The starting design was a 121-residue nanobody (VHH) modelled against LscR. Both chains are numbered sequentially, with no antibody numbering scheme.

LscR sequence: MQTTGSHGMNEILDQLRKEFATPCPSLSAVRERYFSHLSNDRNLLRKINAGRIDLKVSRTGGSRQGHPFVYLHDLAKYLSAIVTNRAA

Starting nanobody: QVQLQESGGGLVQAGGSLRLSCAASGTDDSDIFRGWYRQAPGKEREFVAAILWMRIRLYADSVKGRFTISRDNAKNTVYLQMNSLKPEDTAVYYCAVVNLTDDDGDDDEYWGQGTQVTVSS

Here is the predicted structure of the unmutated complex.
Amino acid sequence: MQTTGSHGMNEILDQLRKEFATPCPSLSAVRERYFSHLSNDRNLLRKINAGRIDLKVSRTGGSRQGHPFVYLHDLAKYLSAIVTNRAA
Amino acid sequence: QVQLQESGGGLVQAGGSLRLSCAASGTDDSDIFRGWYRQAPGKEREFVAAILWMRIRLYADSVKGRFTISRDNAKNTVYLQMNSLKPEDTAVYYCAVVNLTDDDGDDDEYWGQGTQVTVSS
């Protein structure tokens, strides 16, 4: 069990586990809670693909036709980076 | 345009407590981050505590167990309760807010002017 990330990665992940019933919620479920200003998954994916949101999205079956989902550890990495990017 | 007002700083003896406030105006509740940073003379600014997405609370290791961040949404204000203060906590404390935008622009980042906390031994 690593505590790397230094800026609360494990604390974020523990809190995310309390919020989601699964270690791998759908992209829609993540959007509704953390990107609620974006009206649909396509808009969120556009920003991710453009590099504006540095969030790893996974697909069922490992294919581009699969349903998009997000591992909680990848979401925690994204949230942790918000803190890191503001510290000197 | 978001404007931030920090308050609650001052001089306190070691072991004492202070509560900092960061009131925000001009926001539409789209902030994804509200947090506290501090800067002591001659040092780089360092992270203290934050609320991410109004629900995830984070603390620097140096303040865990002593500091508590909380939010009052009705007042659009974030508080930092600082207990068991030490001389090494002496710094200017800054509030920061990050909003996500709907357009293709970058996140908007806002900083307060800072409030001095001085902890005497």
């Amino acid at each position: 069990m690593q505590t790397t990330g230094s800026h609360g990665m494990n604390e974020i992940l523990d809190q995310l586990r309390k919020e989601f019933a699964t270690p791998c919620p759908s992209l829609s479920a993540v959007r509704e809670r953390y990107f609620s200003h974006l009206s649909n998954d396509r808009n969120l994916l556009r920003k991710i693909n453009a590099g504006r949101i540095d969030l790893k999205v996974s697909r069922t079956g490992g294919s581009r036709q699969g349903h998009p989902f997000v591992y909680l550890h990848d979401l925690a990495k994204y949230l942790s980076a918000i803190v890191t990017n503001r510290a000197a | 345009q978001v404007q931030l007002q920090e308050s609650g700083g001052g001089l306190v003896q070691a072991g004492g407590s202070l509560r900092l406030s960061c009131a925000a105006s001009g926001t539409d509740d789209s902030d994804i981050f509200r947090g506290w940073y501090r800067q002591a003379p001659g040092k780089e600014r360092e992270f203290v505590a934050a609320i991410l997405w109004m629900r995830i609370r984070l603390y620097a290791d140096s303040v865990k167990g002593r500091f508590t961040i909380s939010r009052d949404n009705a007042k659009n204000t974030v508080y930092l309760q600082m207990n068991s203060l030490k001389p090494e906590d002496t710094a200017v404390y800054y509030c920061a807010v990050v909003n996500l935008t709907d357009d293709d622009g970058d996140d908007d980042e806002y900083w307060g002017q800072g409030t001095q906390v001085t902890v005497s031994s």

The nanobody's CDR2 lay against a largely hydrophobic surface formed by target Ile12, Leu16, Tyr34 and Leu79. CDR1 and the framework covered the target's C-terminal stretch from Ile82 to Ala88, while the acidic CDR3 reached target Arg46, Lys47 and Arg52. All structures and outcomes were computed, and statements about binding reflect predicted interface quality, untested by experiment. Each mutant was built on and compared with the current lead, initially this design.

The first mutant, p.Leu52Tyr, replaced a CDR2 leucine resting against target Leu79 and Val83. Predicted affinity was higher, and it became the current lead. Tyr52 contacted target Leu79 and Ile82 and hydrogen-bonded to the Leu79 backbone, so it probably added a polar anchor while preserving hydrophobic contact.

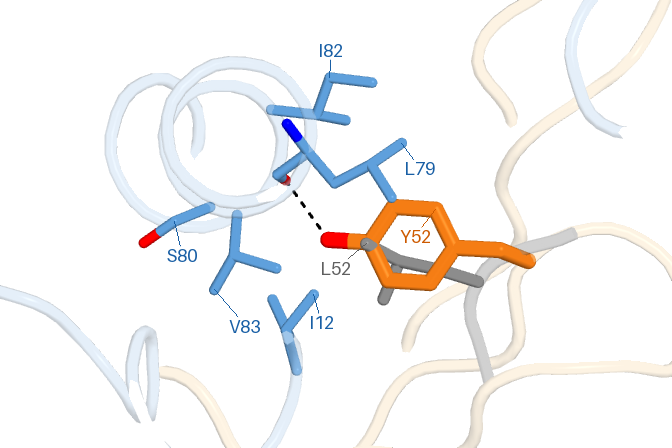
The p.Leu52Tyr site with target Ile12, Leu79, Ile82 and Val83, showing the old side chain in gray, the new in orange and target residues in blue. In every panel, a dashed line is a polar contact in that particular model; only those that persist from model to model count as bonds in the text.

The CDR2 mutation p.Met54Phe changed a residue with no persistent target contact. Predicted affinity was essentially unchanged, and the mutation was not kept. The phenylalanine found no partner either, suggesting that this position lay outside the interface.

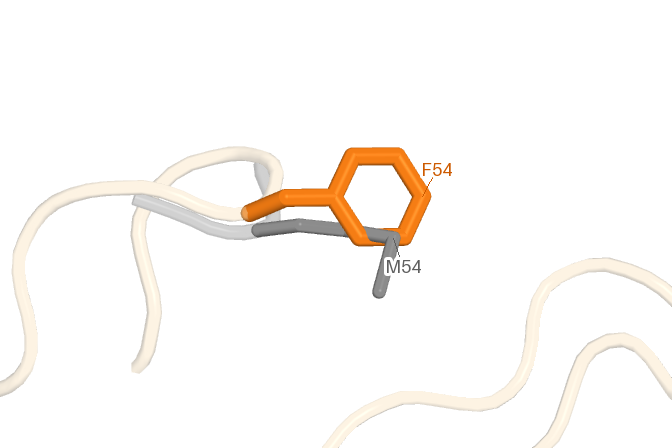
The p.Met54Phe site, with no target residue near enough to be drawn.

In p.Ile56Thr/p.Tyr59Arg/p.Asp106Phe/p.Asp107Ser, the most engaged residue was binder Ile56, nestled among target Ile12, Gln15, Leu16 and Tyr34. Binder Tyr59 only grazed target Glu11, as both aspartates did Arg52. The combination was computed to be unfavorable. Thr56 hydrogen-bonded to target Tyr34 but lost Leu16, binder Arg59 remained marginal, and Phe106 and Ser107 made no lasting contact. Poorer hydrophobic filling was a plausible cause, although salt bridges to target Glu11 and Arg46 also disappeared.

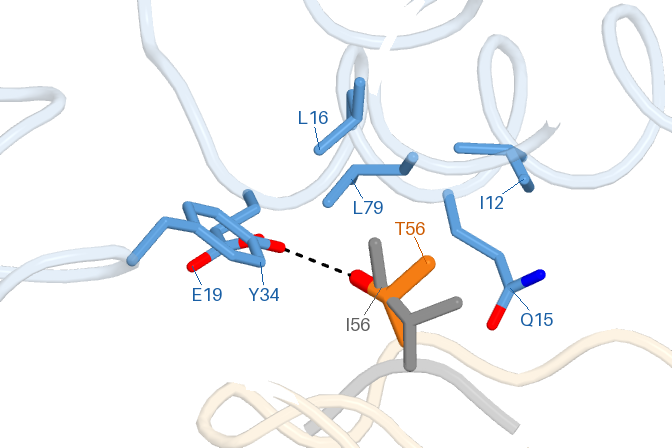
The p.Ile56Thr site with target Ile12, Gln15, Leu16 and Tyr34.

The CDR3 mutation p.Asp107Trp removed an aspartate that merely brushed target Arg52. It was computed to be neutral and was set aside. The tryptophan lay against target Tyr78, Ile82 and Arg86 and hydrogen-bonded to Tyr78. These gains may have been offset by the loss of the salt bridge from binder Asp104 to target Arg46 and a backbone bond to target Lys47.

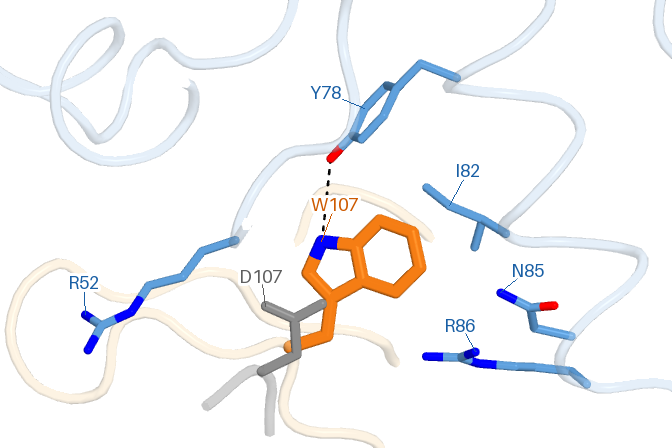
The p.Asp107Trp site with target Arg52, Tyr78, Ile82 and Arg86.

Binder Leu100, changed in p.Leu100Met, contacted target Phe35 and His37 and bonded to the latter through its backbone. Predicted affinity stayed about level, so leucine remained. Methionine preserved these interactions and also reached target Lys47 and Ile53, while binder Asp102 gained hydrogen bonds. The contacts did not explain the lack of benefit.

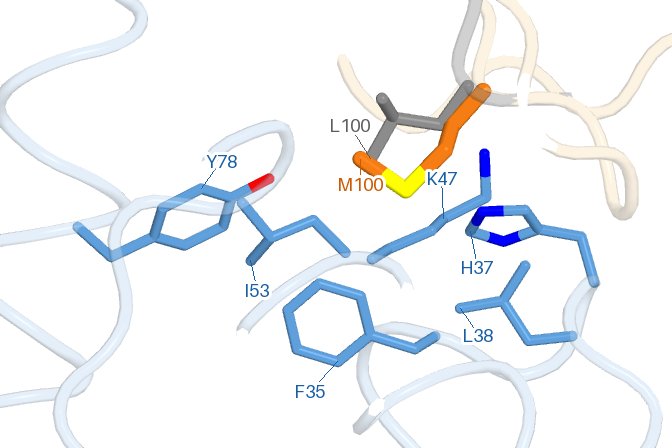
The p.Leu100Met site with target Phe35, His37, Lys47 and Ile53.

The mutation p.Gly105Asp replaced a CDR3 glycine whose backbone hydrogen-bonded to target Arg52. This mutant had higher predicted affinity and took over as the current lead. Asp105 itself had no stable contact, but binder Ser30 gained a backbone bond to target His37, and binder Tyr52 and Leu100 reached Ile12 and Ile53, respectively. The effect was presumably indirect, through loop shape or added negative charge near a basic surface.

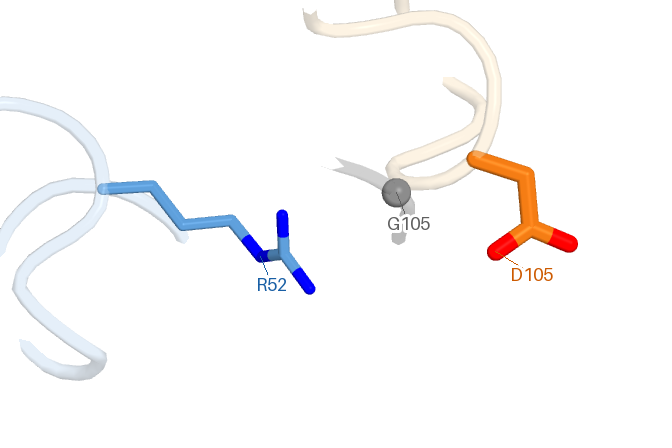
The p.Gly105Asp site with target Arg52.

On this background, p.Asp107Trp removed an aspartate that now formed a salt bridge with target Lys47. Predicted affinity was lower. The tryptophan again bonded to target Tyr78 and lay along Ala81, Ile82 and Arg86, but binder Asp102 and Asp104 lost their links to target Arg46. The same mutation probably cost more here because the aspartate had acquired an ionic partner.

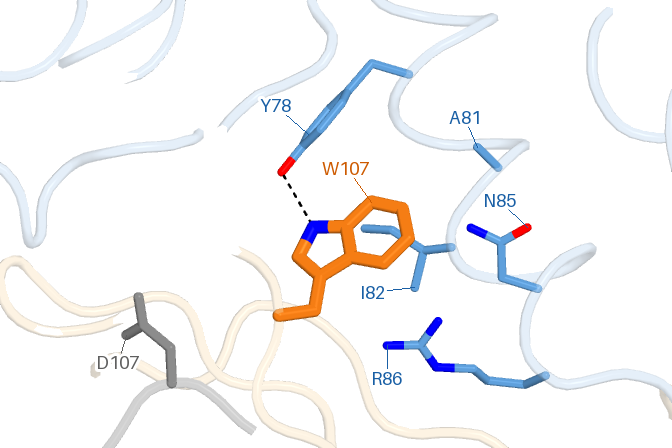
The p.Asp107Trp site with target Tyr78, Ala81, Ile82 and Arg86, the old binder superposed on the new pose.

Binder Thr101, whose backbone hydrogen-bonded to target Lys47, was exchanged in p.Thr101Asn. The change was computed to be strongly unfavorable. Asparagine kept that bond, yet binder Ser30 lost target His37 and binder Asp102 lost its bond to the Ser39 backbone. The β-branched threonine may have helped shape CDR3, though the contacts hardly accounted for so large an effect.

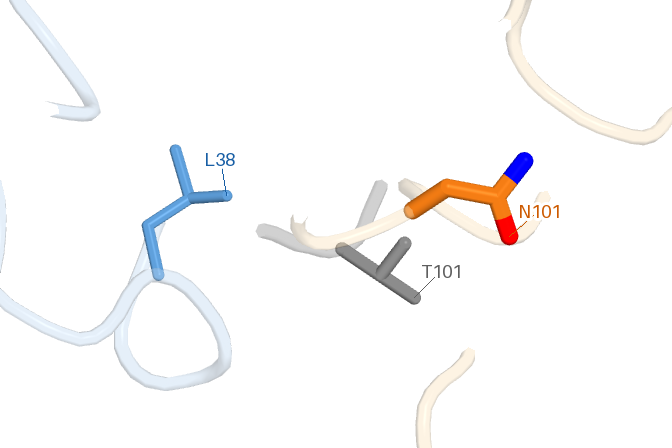
The p.Thr101Asn site with target Leu38.

The mutant p.Trp53Lys/p.Met54Phe/p.Ile56Leu/p.Leu100Trp altered CDR2 and CDR3 together. Binder Trp53 had only skimmed target Arg33, Met54 had no regular partner, Ile56 occupied the Ile12/Leu16 patch, and Leu100 contacted Phe35, Ile53 and His37. Predicted affinity was higher, and all four mutations passed into the current lead. Lys53 lay against target Tyr34 and hydrogen-bonded to His37, Leu56 retained the isoleucine's partners, and Phe54 stayed free. Trp100 spanned target Phe35, Lys47, Arg52 and Ile53 and hydrogen-bonded to Tyr78, as suits a broad ring bearing a donor. The new contacts at binder positions 53 and 100 offered likely explanations, but neither mutation was tested alone.

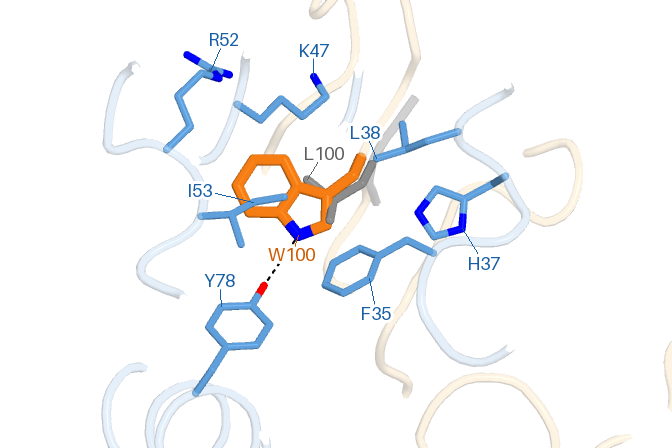
The p.Leu100Trp site with target Phe35, Lys47, Arg52, Ile53 and Tyr78.

When p.Asp107Trp was introduced into this design, the aspartate was forming salt bridges with both target Lys47 and Arg52. The mutation was computed to be unfavorable. The pose shifted, Trp107 touched only target Ile82 and Arg86, and CDR1 lost contacts with target Phe35 and His37. Aromatic packing apparently could not replace the charge pairing.

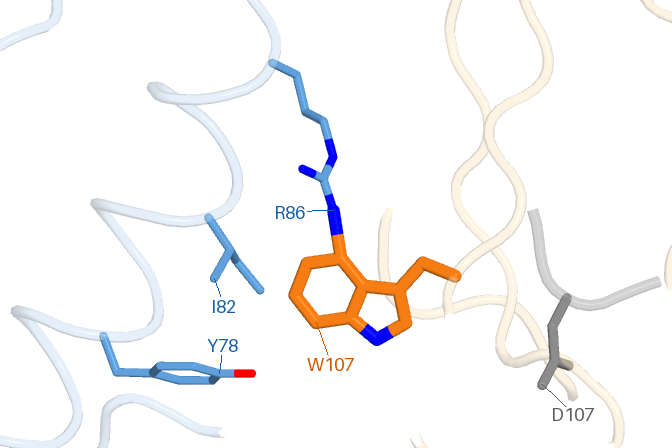
The p.Asp107Trp site with target Tyr78, Ile82 and Arg86, the old binder overlaid on the new pose.

The mutation p.Tyr59Asp concerned a CDR2 tyrosine in glancing contact with target Glu11. Predicted affinity scarcely moved, and tyrosine was retained. The aspartate sat near the like charge of Glu11, a repulsion perhaps tolerated because the site was peripheral.

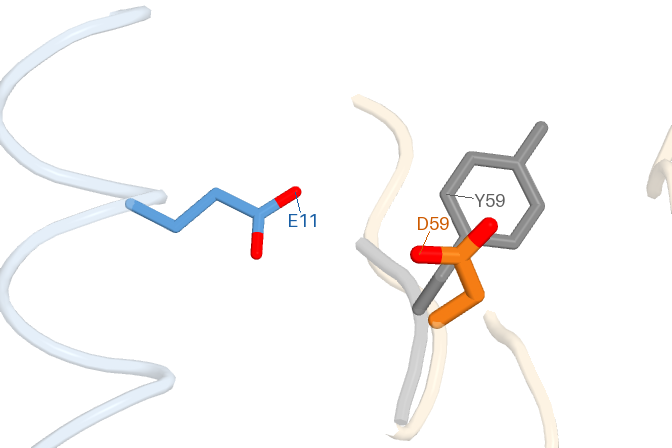
The p.Tyr59Asp site with target Glu11.

With p.Tyr52Ile, the binder gave up a ring that contacted target Tyr34 and Leu79 and bonded to the Leu79 backbone. Lower predicted affinity followed. Isoleucine touched both residues and Val83 but could not form the hydrogen bond, and CDR1 contacts with target Phe35 and His37 were lost. As with the original leucine, an aliphatic side chain seemed to serve less well than tyrosine.

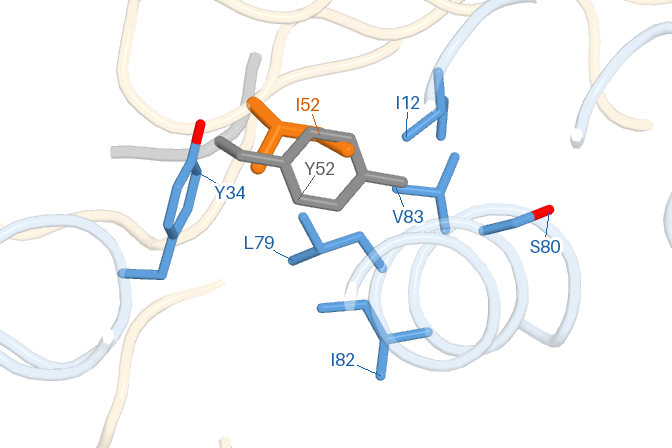
The p.Tyr52Ile site with target Tyr34, Leu79 and Val83.

The mutant p.Asp29Pro/p.Tyr52Phe/p.Arg55Leu/p.Asp104Asn removed that tyrosine's hydroxyl along with three charges. Binder Asp29 had been marginal to target His37, whereas binder Arg55 paired with Glu19 and lay against Arg33 and Tyr34, and binder Asp104 paired with Arg46 and Lys47. The set was computed to be unfavorable. Pro29 and Leu55 held no contacts, Phe52 met target Ile12, Leu79 and Val83 without a hydrogen bond, and Asn104 made only a backbone bond to target Arg52. The lost polar interactions probably mattered, though their shares could not be separated.

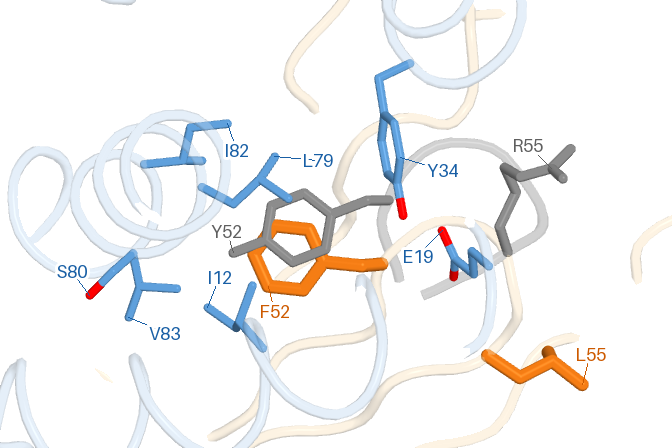
The p.Tyr52Phe and p.Arg55Leu sites with target Ile12, Glu19, Tyr34, Leu79 and Val83.

In CDR1, p.Ile32Met replaced a residue seated against target Phe35, Tyr78 and Ile82. Predicted affinity was lower. Methionine kept Phe35 but exchanged the other two for target Tyr34 and Ser36, while binder Lys53 lost its hydrogen bond to target His37. The compact, branched isoleucine likely fitted this site better than a flexible chain.

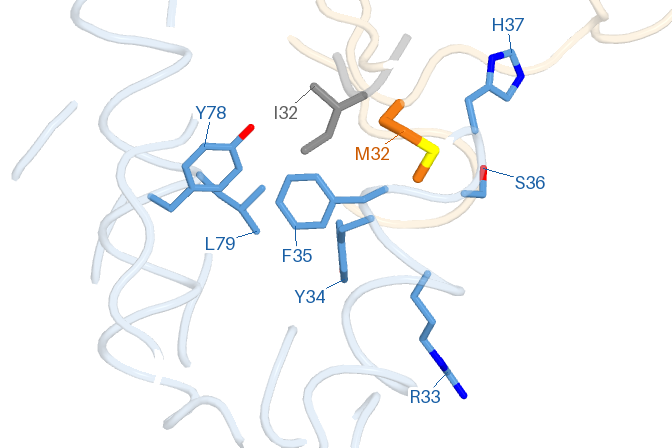
The p.Ile32Met site with target Tyr34, Phe35, Ser36 and Tyr78.

Binder Leu56, surrounded by target Ile12, Gln15, Leu16 and Tyr34, was enlarged by p.Leu56Tyr. Predicted affinity was far lower. Tyrosine retained only Ile12, and binder Tyr52 and Lys53 both lost target Tyr34. The ring was probably too bulky for a site that had accommodated isoleucine and leucine.

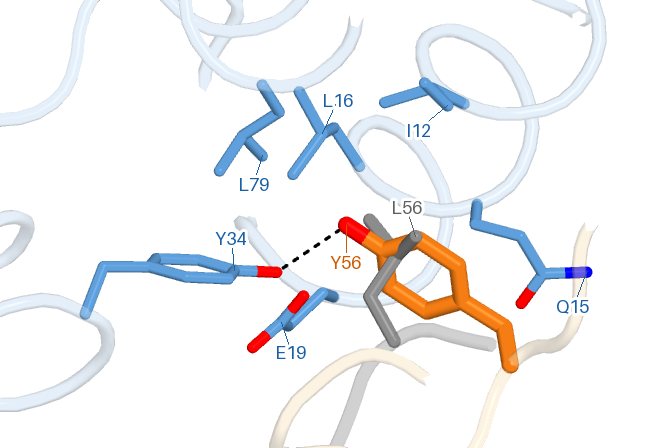
The p.Leu56Tyr site with target Ile12, Gln15, Leu16 and Tyr34.

The mutant p.Ser30Gln/p.Asp31Val/p.Asp102Thr/p.Asp107Trp changed CDR1 and CDR3. Binder Ser30 had a backbone bond to target His37, which binder Asp31 only grazed. Binder Asp102 hydrogen-bonded to target Ser39, Asn43 and Arg46, and Asp107 paired with Lys47 and Arg52. Together the mutations were computed to be unfavorable. The pose moved, and of the new residues only Trp107 held contacts, with target Ile82 and Arg86. Loss of the polar network was the likely cause, although p.Asp107Trp alone had already lowered predicted affinity.

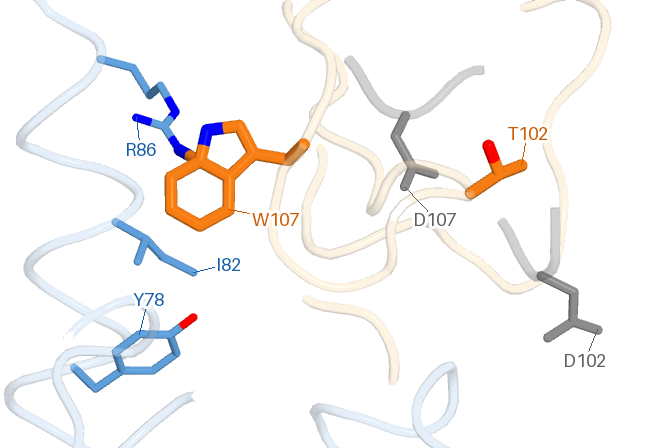
The p.Asp102Thr and p.Asp107Trp sites with target Tyr78, Ile82 and Arg86, the old binder superposed on the new pose.

The best design therefore carried p.Leu52Tyr/p.Trp53Lys/p.Met54Phe/p.Ile56Leu/p.Leu100Trp/p.Gly105Asp. Its interface was modelled with confidence, and its predicted affinity was far higher than at the start.

Final nanobody: QVQLQESGGGLVQAGGSLRLSCAASGTDDSDIFRGWYRQAPGKEREFVAAIYKFRLRLYADSVKGRFTISRDNAKNTVYLQMNSLKPEDTAVYYCAVVNWTDDDDDDDEYWGQGTQVTVSS

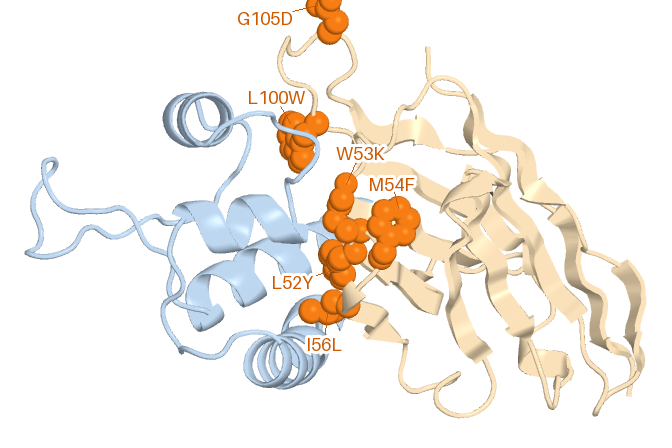
The final complex, with the target in pale blue, the binder in pale orange and side chains differing from the start as orange spheres.

Against LscR, the predictions favored closely fitted hydrophobic residues alongside an acidic CDR3. They preferred leucine or isoleucine at binder position 56 for the target's Ile12/Leu16 patch, isoleucine at 32 for Phe35, Tyr78 and Ile82, and tyrosine at 52 for its bond to the Leu79 backbone. Binder Lys53 and Trp100 were supported only as part of a combination. Binder Phe33, Tyr37, Phe47, Glu109 and Trp111, never varied, covered the target's C-terminal helix, and Arg55 paired with target Glu19.

In CDR3, the predictions favored Thr101 and Asp105, probably for indirect reasons, with Asp102 bonding to target Ser39 and Asn43, and Asp104 and Asp107 meeting the basic cluster of Arg46, Lys47 and Arg52. Single changes at binder positions 54 and 59 made little difference. The changes to avoid, by these predictions, were tyrosine at 56, asparagine at 101, methionine at 32, an aliphatic residue at 52, and trading an established salt bridge for aromatic bulk.